# An antibody Fv against a bacterial ABM domain-containing protein

The starting design is an antibody Fv that sits mainly on one helix of its target, a bacterial ABM domain-containing protein.

Target: MVTHLHVGFKIKNYEQWKQGYDASAKLRKASGEISFQVFRNVDDPNTVTVLSAQKSAEKVQAFLDSPDLKARMKAAGIIEMGRMLIMEQMDSGTH

Starting design: VH: QVQLQESGPGLVKPSETLSLTCSISGVSINDRFLSWIRQSPGKGLEWIGYIFDDESTNYNPSLKSRLTISVDTSKNQFSLKITSVTAADTAVYYCASEKVTGGELLSYWGQGTPVTVSS VL: EIVLTQSPATLSVSPGGRASLSCRASQSGVSILSWYQQKPGQAPRLVIYGTSRRATDISPRFSGSRSGTDFNLTISRMQSGDFAVYFCQQESSKSETFGQGTKLEIK

The two are predicted to dock like this:
Amino acid sequence: MVTHLHVGFKIKNYEQWKQGYDASAKLRKASGEISFQVFRNVDDPNTVTVLSAQKSAEKVQAFLDSPDLKARMKAAGIIEMGRMLIMEQMDSGTH
Amino acid sequence: QVQLQESGPGLVKPSETLSLTCSISGVSINDRFLSWIRQSPGKGLEWIGYIFDDESTNYNPSLKSRLTISVDTSKNQFSLKITSVTAADTAVYYCASEKVTGGELLSYWGQGTPVTVSS
Amino acid sequence: EIVLTQSPATLSVSPGGRASLSCRASQSGVSILSWYQQKPGQAPRLVIYGTSRRATDISPRFSGSRSGTDFNLTISRMQSGDFAVYFCQQESSKSETFGQGTKLEIK
Repeated sequence: MVTHLHVGFKIKNYEQWKQGYDASAKLRKASGEISFQVFRNVDDPNTVTVLSAQKSAEKVQAFLDSPDLKARMKAAGIIEMGRMLIMEQMDSGTH
Repeated sequence: QVQLQESGPGLVKPSETLSLTCSISGVSINDRFLSWIRQSPGKGLEWIGYIFDDESTNYNPSLKSRLTISVDTSKNQFSLKITSVTAADTAVYYCASEKVTGGELLSYWGQGTPVTVSS
Repeated sequence: EIVLTQSPATLSVSPGGRASLSCRASQSGVSILSWYQQKPGQAPRLVIYGTSRRATDISPRFSGSRSGTDFNLTISRMQSGDFAVYFCQQESSKSETFGQGTKLEIK
């Protein structure tokens, strides 16, 4: 069953954050990531939201327990990471 | 110690199918990105594609219509097929394994196997 | 398609010297890059991944950096084992491509 994640970040600089995010792409794939979307707040461009689809919540916990997570966050210029929300998709569509 | 070894025919006729197998020893094939790369004097290094142990694939768009990469976890092997080969497919073919952990990327390559496409 | 252009094609450096190799990406969307070393008759060996992270057992004399679409590999205090061909590689969600290589040779 596909699990969806929502996480928000306050960051110092978008290019710095995006480099760190892109550098983690294979790690996220190995942890079960199927797809991702990155959003920047138009009124506060140093607030970023990521929505991702995951194969299971089980492998997400292994990523969160990674011993270098704090170092990755510092290197990416993350000031604050919001609480990760684990979500079930209830509807989607286009008009 | 992790070792990868390519195997398969060194000579393939034009229009036929190139078929190679990579055997992995020393570690399980699981949780690894399993890649094929080729190298020729005319094109240098060219990424062919990879497969992950969930059988999801990512193929070089220029080759995608002719490619199949498959994994056989019970044999600790993965394979490459390229259909309708031409002289442009002559190269040394490498298989590679990447294991991604939180702190490191562990990359291992086979020694390479030459394949010639000739009538 | 993303093209990686390496310069120079050949770089001559004296032992103990410093080498700087360049790789330019054709698109601004390339944010991470790897570097490989290849000696004659051998498979490529990963040196740098994630733009600036050294692979296992790679000397701190190797460093990687980025400025916009330009990526650099720097090798300080060149040793005999460092003379080889070096390739850059980008990884996007859709494809992976290699540069054409820079031959690093003894001056």

All structures and binding effects here are computed estimates awaiting experiment. Numbering runs sequentially along each chain. Binder residues are marked heavy or light; all others are the target's.

Heavy Glu98, light Glu91 and light Glu96 form salt bridges with target Lys26, while heavy Phe33, Tyr50, Phe52 and Val100 cover the stretch from Lys26 to Ala30. Heavy Asp31 pairs with Lys59. Each mutant is compared with the incumbent, the best design so far.

## Around the Lys26 helix

Q: Heavy Asp54 pairs with Lys29, and light Ile32 grazes Ala23. True or false: heavy p.Asp54Trp with light p.Ile32Arg changes binding very little.

A: False; predicted binding deteriorates. No reliable pose emerges. Tryptophan cannot keep the salt bridge, though either swap could be responsible.

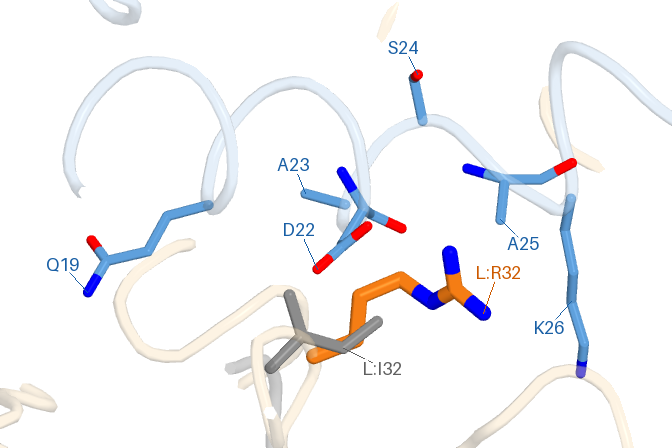
Light p.Ile32Arg overlaid on the earlier pose near Asp22, Ala23 and Lys26, with the old side chain gray, the new orange and target residues blue. The close-ups each come from a single predicted structure, whose polar contacts are dashed; the text goes by what most predictions agree on, which may be fewer bonds.

Q: Heavy Tyr50 rests against Lys26, and heavy Ser56 hydrogen-bonds to Lys29. Would I regret ordering heavy p.Tyr50Arg with heavy p.Ser56Lys?

A: Probably; computed binding worsens. The placement is uncertain, but positive charges beside target lysines plausibly repel them.

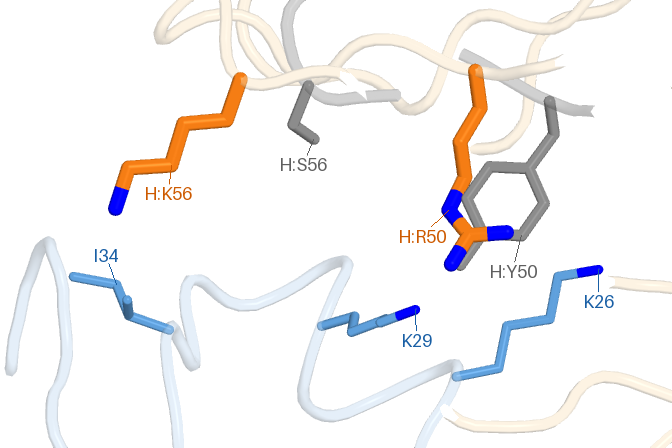
Heavy p.Tyr50Arg and p.Ser56Lys with Lys26, Lys29 and Ile34.

Q: Heavy Thr101 has no lasting contact, and light Ile32 skims Ala23. True or false: heavy p.Thr101Tyr with light p.Ile32Arg would outperform the incumbent.

A: False; it is predicted to underperform. Without a dependable pose, contacts cannot explain why.

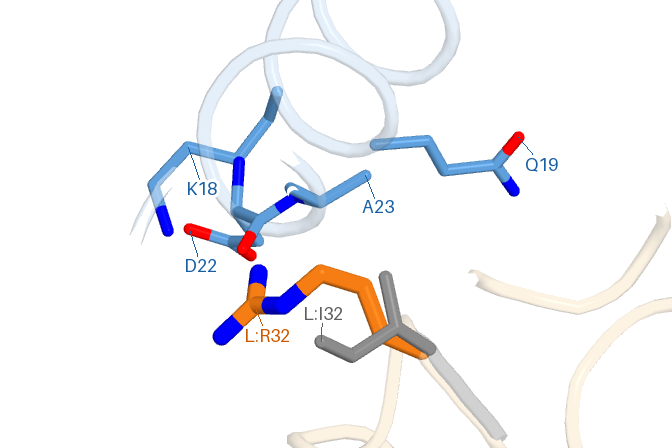
Light p.Ile32Arg overlaid on the earlier pose near Gln19, Asp22 and Ala23.

Q: Heavy Gly102 also lacks a steady contact. Is heavy p.Gly102Gln, again with light p.Ile32Arg, a help, a hindrance or neither?

A: A predicted hindrance, with no settled pose. Glutamine may restrict a loop that needs glycine's flexibility, or the arginine may be responsible.

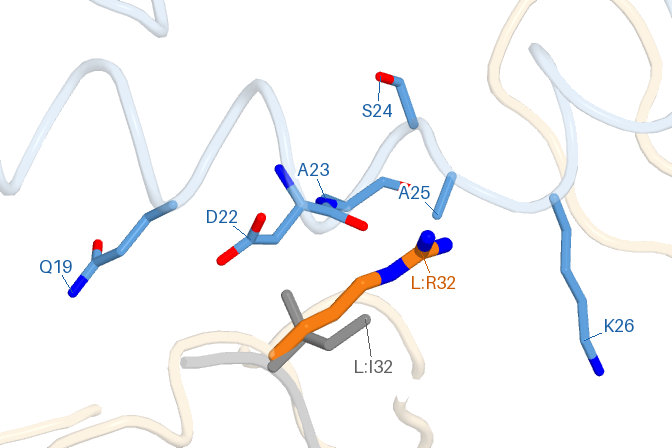
Light p.Ile32Arg overlaid on the earlier pose near Ala23, Ser24 and Lys26.

Q: Light Glu96 pairs with Lys26. Imagine light p.Glu96Asp alongside light p.Ile32Arg: how would affinity compare?

A: Lower predicted affinity, again without a trustworthy pose. The shorter acid may not reach Lys26. Light Arg32, common to four losing mutants, is suspect but never tested alone.

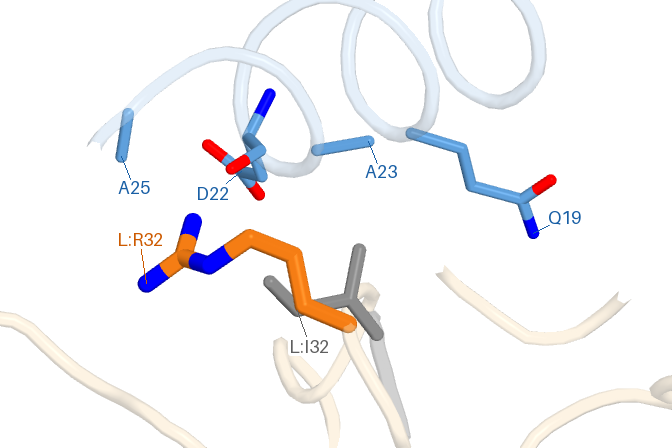
Light p.Ile32Arg overlaid on the earlier pose near Asp22, Ala23 and Ala25.

## The light-chain loops and CDR-H3

Q: Light Ile32 only brushes Ala23, and light Ser93 has no steady partner. True or false: light p.Ile32Trp with light p.Ser93Tyr changes binding very little.

A: False; predicted binding improves greatly, and this mutant becomes the incumbent. Light Trp32 lies against Ala71 and Arg72 on a second helix. Light Tyr93 packs against Asp22 and Phe36 and makes a backbone-to-backbone hydrogen bond with Asp22. Heavy Gly102 gains the same kind of bond with Asp68. The rings probably bury previously unused surface, though their shares cannot be separated.

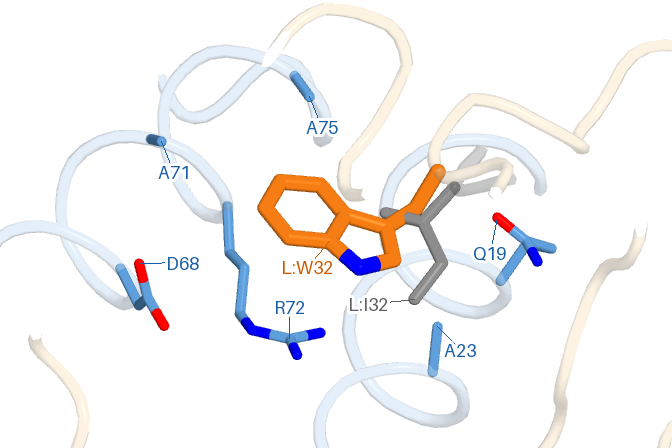
Light p.Ile32Trp near Ala71, Arg72 and Ala75, with the old binder overlaid on the new pose.

Q: Heavy Phe52 leans on Lys29, and heavy Gly102 bonds to Asp68. Would I regret heavy p.Phe52Thr with heavy p.Gly102Ala?

A: Probably; modelled binding worsens. Heavy Thr52 still meets Lys29, but heavy Ser56 loses its hydrogen bond there. Heavy Ala102 touches Ser66 instead of bonding to Asp68. The lost bonds may outweigh that contact.

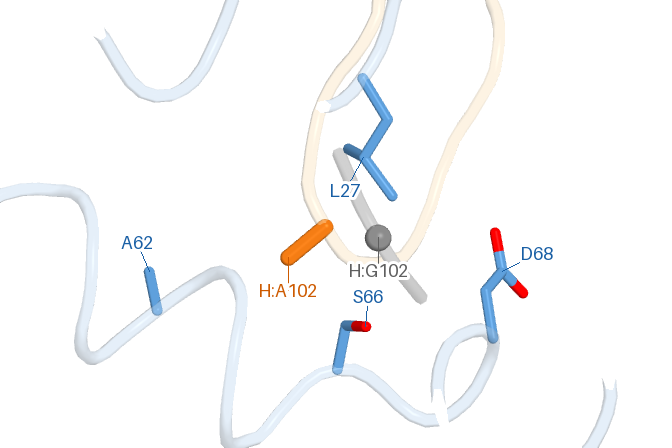
Heavy p.Gly102Ala with Leu27, Ser66 and Asp68.

Q: Light Ser31 has a backbone hydrogen bond with Gln19; light Lys94 has no stable contact. True or false: light p.Ser31Leu with light p.Lys94Asn would outperform the incumbent.

A: False; it is expected to underperform. Light Leu31 reaches Ala75, light Tyr93 adds Ala25, and light Asn94 stays unengaged. The Gln19 bond and heavy Gly102's bond both disappear, apparently a poor trade.

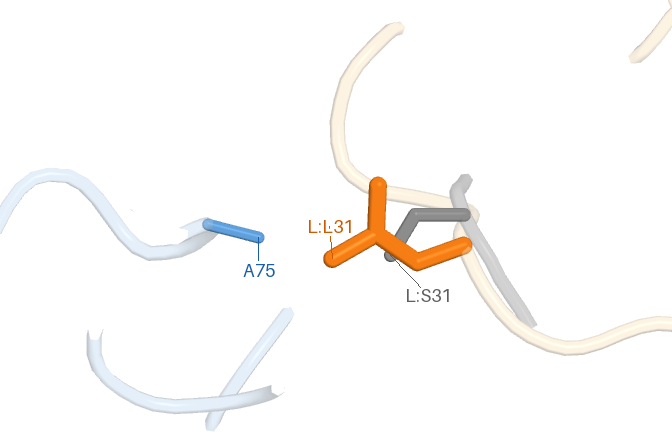
Light p.Ser31Leu beside Ala75, with the old binder overlaid on the new pose.

Q: Light Arg53 forms a salt bridge with Asp68, and light Tyr93 covers Asp22 and Phe36. What is your verdict on light p.Arg53Ser with light p.Tyr93Ser?

A: A large predicted hindrance. Light Ser53 loses touch, while light Ser93 keeps only the backbone bond. Heavy Val100's contact with Lys26 and heavy Gly102's bond also go. Serine seems too small to replace these side chains.

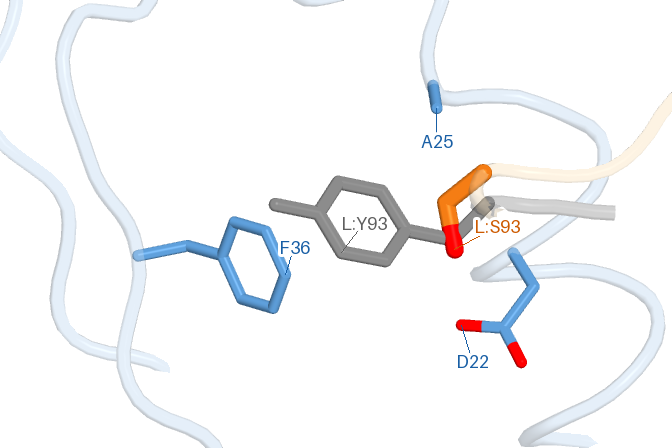
Light p.Tyr93Ser with Asp22, Ala25 and Phe36.

Q: Heavy Leu106 has no steady contact, and light Gly29 skims Glu15, Gln16 and Gln19. With heavy p.Leu106Glu and light p.Gly29Phe, how would affinity compare?

A: Lower, by prediction. Light Phe29 packs against those residues, light Tyr93 adds Ala25, and heavy Glu106 finds no partner. Heavy Gly102's bond is lost, so the added bulk may shift the fit.

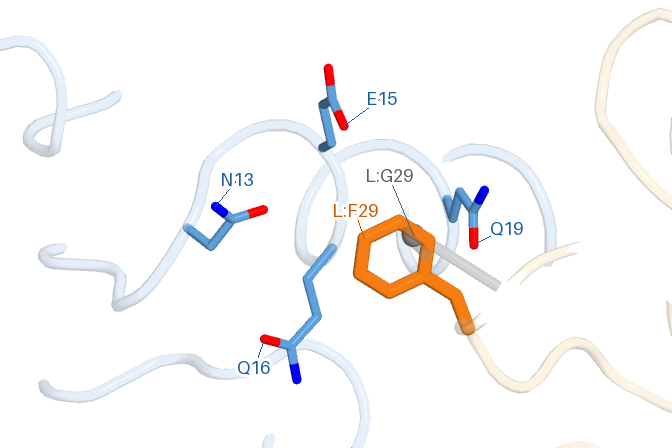
Light p.Gly29Phe with Glu15, Gln16 and Gln19.

Q: Heavy Ser56 bonds to Lys29, and light Tyr93 sits on Asp22 and Phe36. True or false: heavy p.Ser56Ala with light p.Tyr93Arg changes binding very little.

A: False; computed binding deteriorates sharply, with no credible pose. Alanine lacks the bonding hydroxyl, and arginine may suit the Phe36 patch poorly.

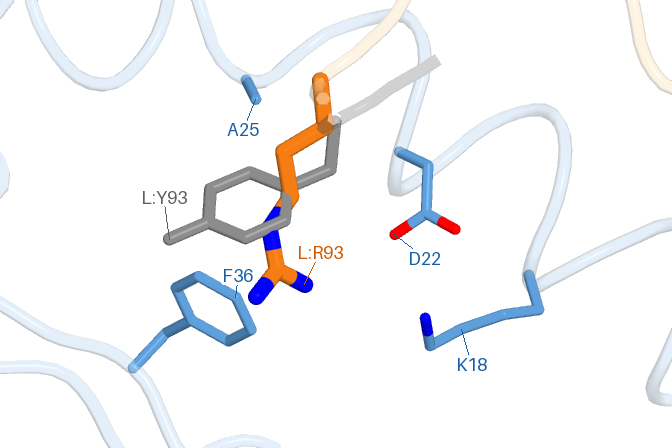
Light p.Tyr93Arg with Asp22, Ala25 and Phe36.

## The Pro67 loop region and Phe36

Q: Heavy Gly103 grazes Pro67 and Asp68, while light Tyr93 holds Asp22 and Phe36. Would I regret heavy p.Gly103Arg with light p.Tyr93Gln?

A: Not really; predicted binding is about unchanged, and the incumbent stays. Heavy Arg103 packs against Pro67. Light Gln93 preserves tyrosine's contacts and hydrogen-bonds to Arg28, while light Glu91 gains a salt bridge with Arg72. A ring may be dispensable here, although the swaps could offset each other.

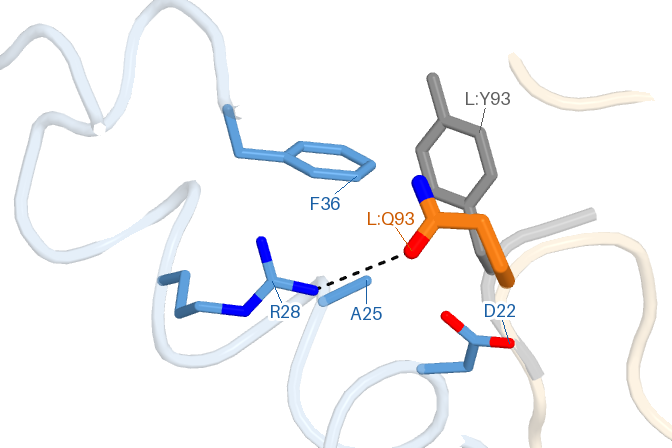
Light p.Tyr93Gln with Asp22, Arg28 and Phe36.

Q: Heavy Gly103 brushes Pro67 and Asp68, and light Arg53 pairs with Asp68. True or false: heavy p.Gly103Tyr with light p.Arg53Leu would outperform the incumbent.

A: True, by prediction, and both swaps carry forward. Heavy Tyr103 covers Ser66 and Pro67 and hydrogen-bonds to Ala62's backbone. Light Leu53 merely grazes Asp68. The tyrosine plausibly supplies the gain, though it is not isolated. Since this salt bridge can go, the earlier double-serine drop may owe more to light position 93.

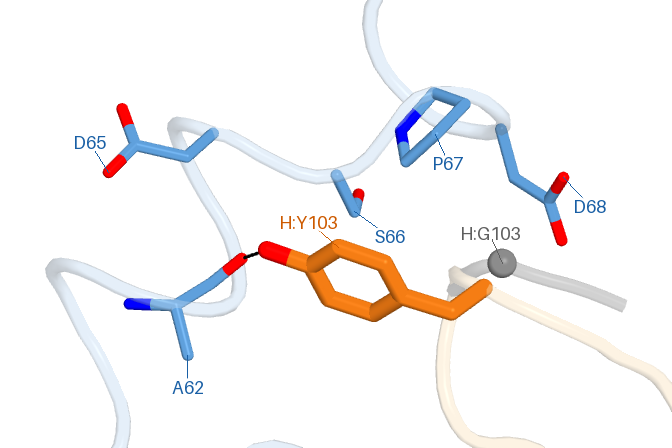
Heavy p.Gly103Tyr with Ala62, Ser66 and Pro67.

## The lysine face and its rim

Q: Heavy Phe52 rests on Lys29, and light Gly29 skims Gln16 and Gln19. Is heavy p.Phe52Thr with light p.Gly29Phe a help, a hindrance or neither?

A: A major predicted hindrance. No convincing pose remains to explain it, though each swap has appeared in another losing mutant.

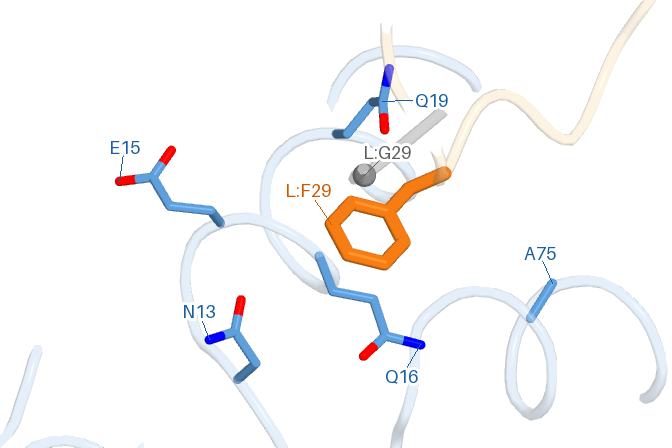
Light p.Gly29Phe with Glu15, Gln16 and Gln19.

Q: Heavy Gly102 bonds to Asp68; light Glu91 touches Ala23 and pairs with Lys26. Imagine heavy p.Gly102Ala with light p.Glu91Ser: how would affinity compare?

A: Much lower computed affinity. Both new residues make only glancing contacts. Light Tyr93 adds Ala25, but heavy Phe33 leaves Ala30, and heavy Tyr103 loses Ala62 and Ser66. Removing both polar anchors probably loosens the wider interface.

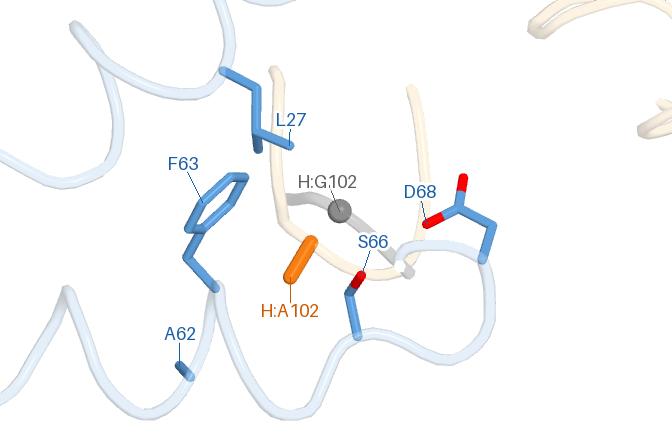
Heavy p.Gly102Ala with Ala62, Ser66 and Asp68.

Q: Heavy Phe33 spans Lys26, Lys29 and Ala30, and light Ser92 brushes Asp22 and Ala23. True or false: heavy p.Phe33Trp with light p.Ser92Ala changes binding very little.

A: False; predicted binding falls steeply. The pose is unresolved, but tryptophan may overfill an occupied site.

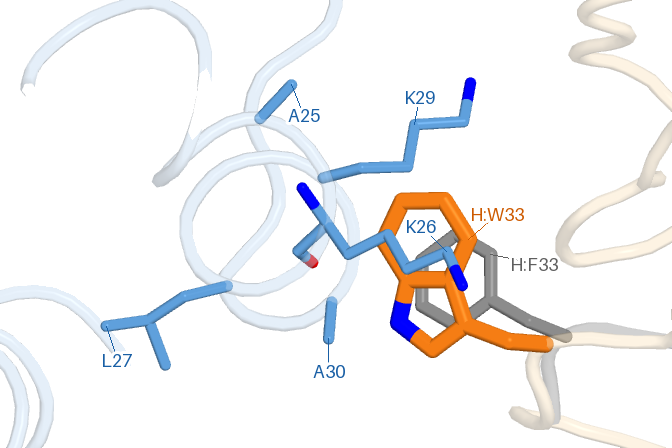
Heavy p.Phe33Trp overlaid on the earlier pose near Lys26, Lys29 and Ala30.

Q: Heavy Phe52 contacts Lys29, and light Ser31 now just grazes Ala75. Would I regret heavy p.Phe52Leu with light p.Ser31Asn?

A: Probably; modelled binding is far worse, with no reliable pose. Like threonine, leucine may lack the flat face that suits lysine's aliphatic stem, though the asparagine could contribute.

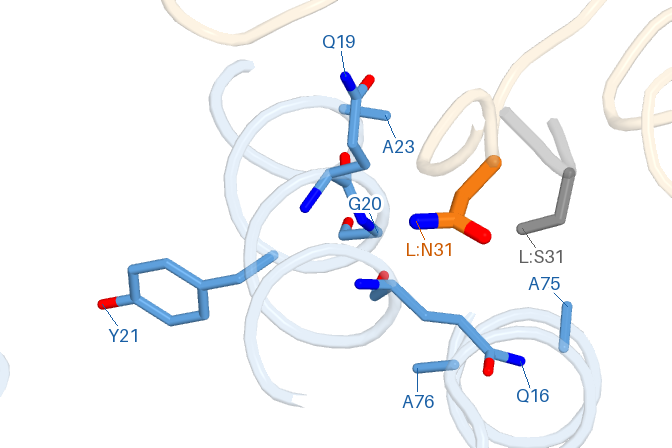
Light p.Ser31Asn overlaid on the earlier pose near Gln19, Ala23 and Ala75.

## What the target wants

The best design carries heavy p.Gly103Tyr and light p.Ile32Trp, p.Arg53Leu and p.Ser93Tyr. It is predicted to bind far better than the start, with moderate confidence in its interface.

Final design: VH: QVQLQESGPGLVKPSETLSLTCSISGVSINDRFLSWIRQSPGKGLEWIGYIFDDESTNYNPSLKSRLTISVDTSKNQFSLKITSVTAADTAVYYCASEKVTGYELLSYWGQGTPVTVSS VL: EIVLTQSPATLSVSPGGRASLSCRASQSGVSWLSWYQQKPGQAPRLVIYGTSLRATDISPRFSGSRSGTDFNLTISRMQSGDFAVYFCQQESYKSETFGQGTKLEIK

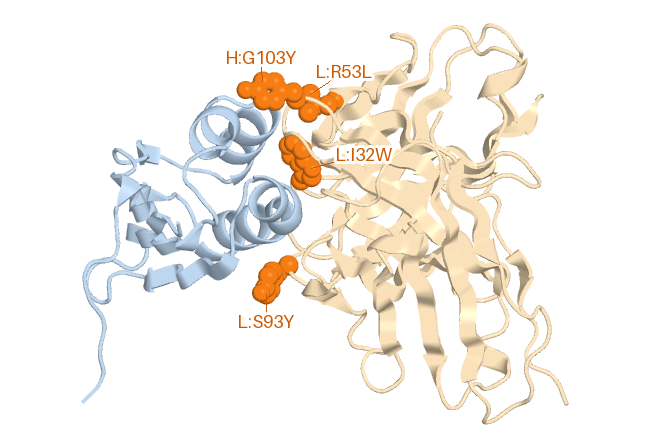
The final complex, with the target pale blue, the binder pale orange and changed side chains as orange spheres.

The predictions favor acids facing the target's lysines: heavy Glu98, light Glu91 and light Glu96 at Lys26, heavy Asp54 at Lys29 and Lys55, and heavy Asp31 at Lys59. Heavy Phe33, Tyr50, Phe52 and Val100 supply packing along the helix, and heavy Ser56 a hydrogen bond.

Around that core, they favor tryptophan at light 32 against Ala71 and Arg72, tyrosine at heavy 103 against Pro67, and tyrosine or possibly glutamine at light 93 against Phe36. Glycine at heavy 102 appears best for the backbone bond to Asp68.

Because every swap comes paired, the warnings are inferences. The predictions discourage positive charge beside the lysines, arginine at light 32, serine or arginine at light 93, smaller residues at heavy 52, and extra bulk at heavy 33, heavy 102, light 29 or light 31.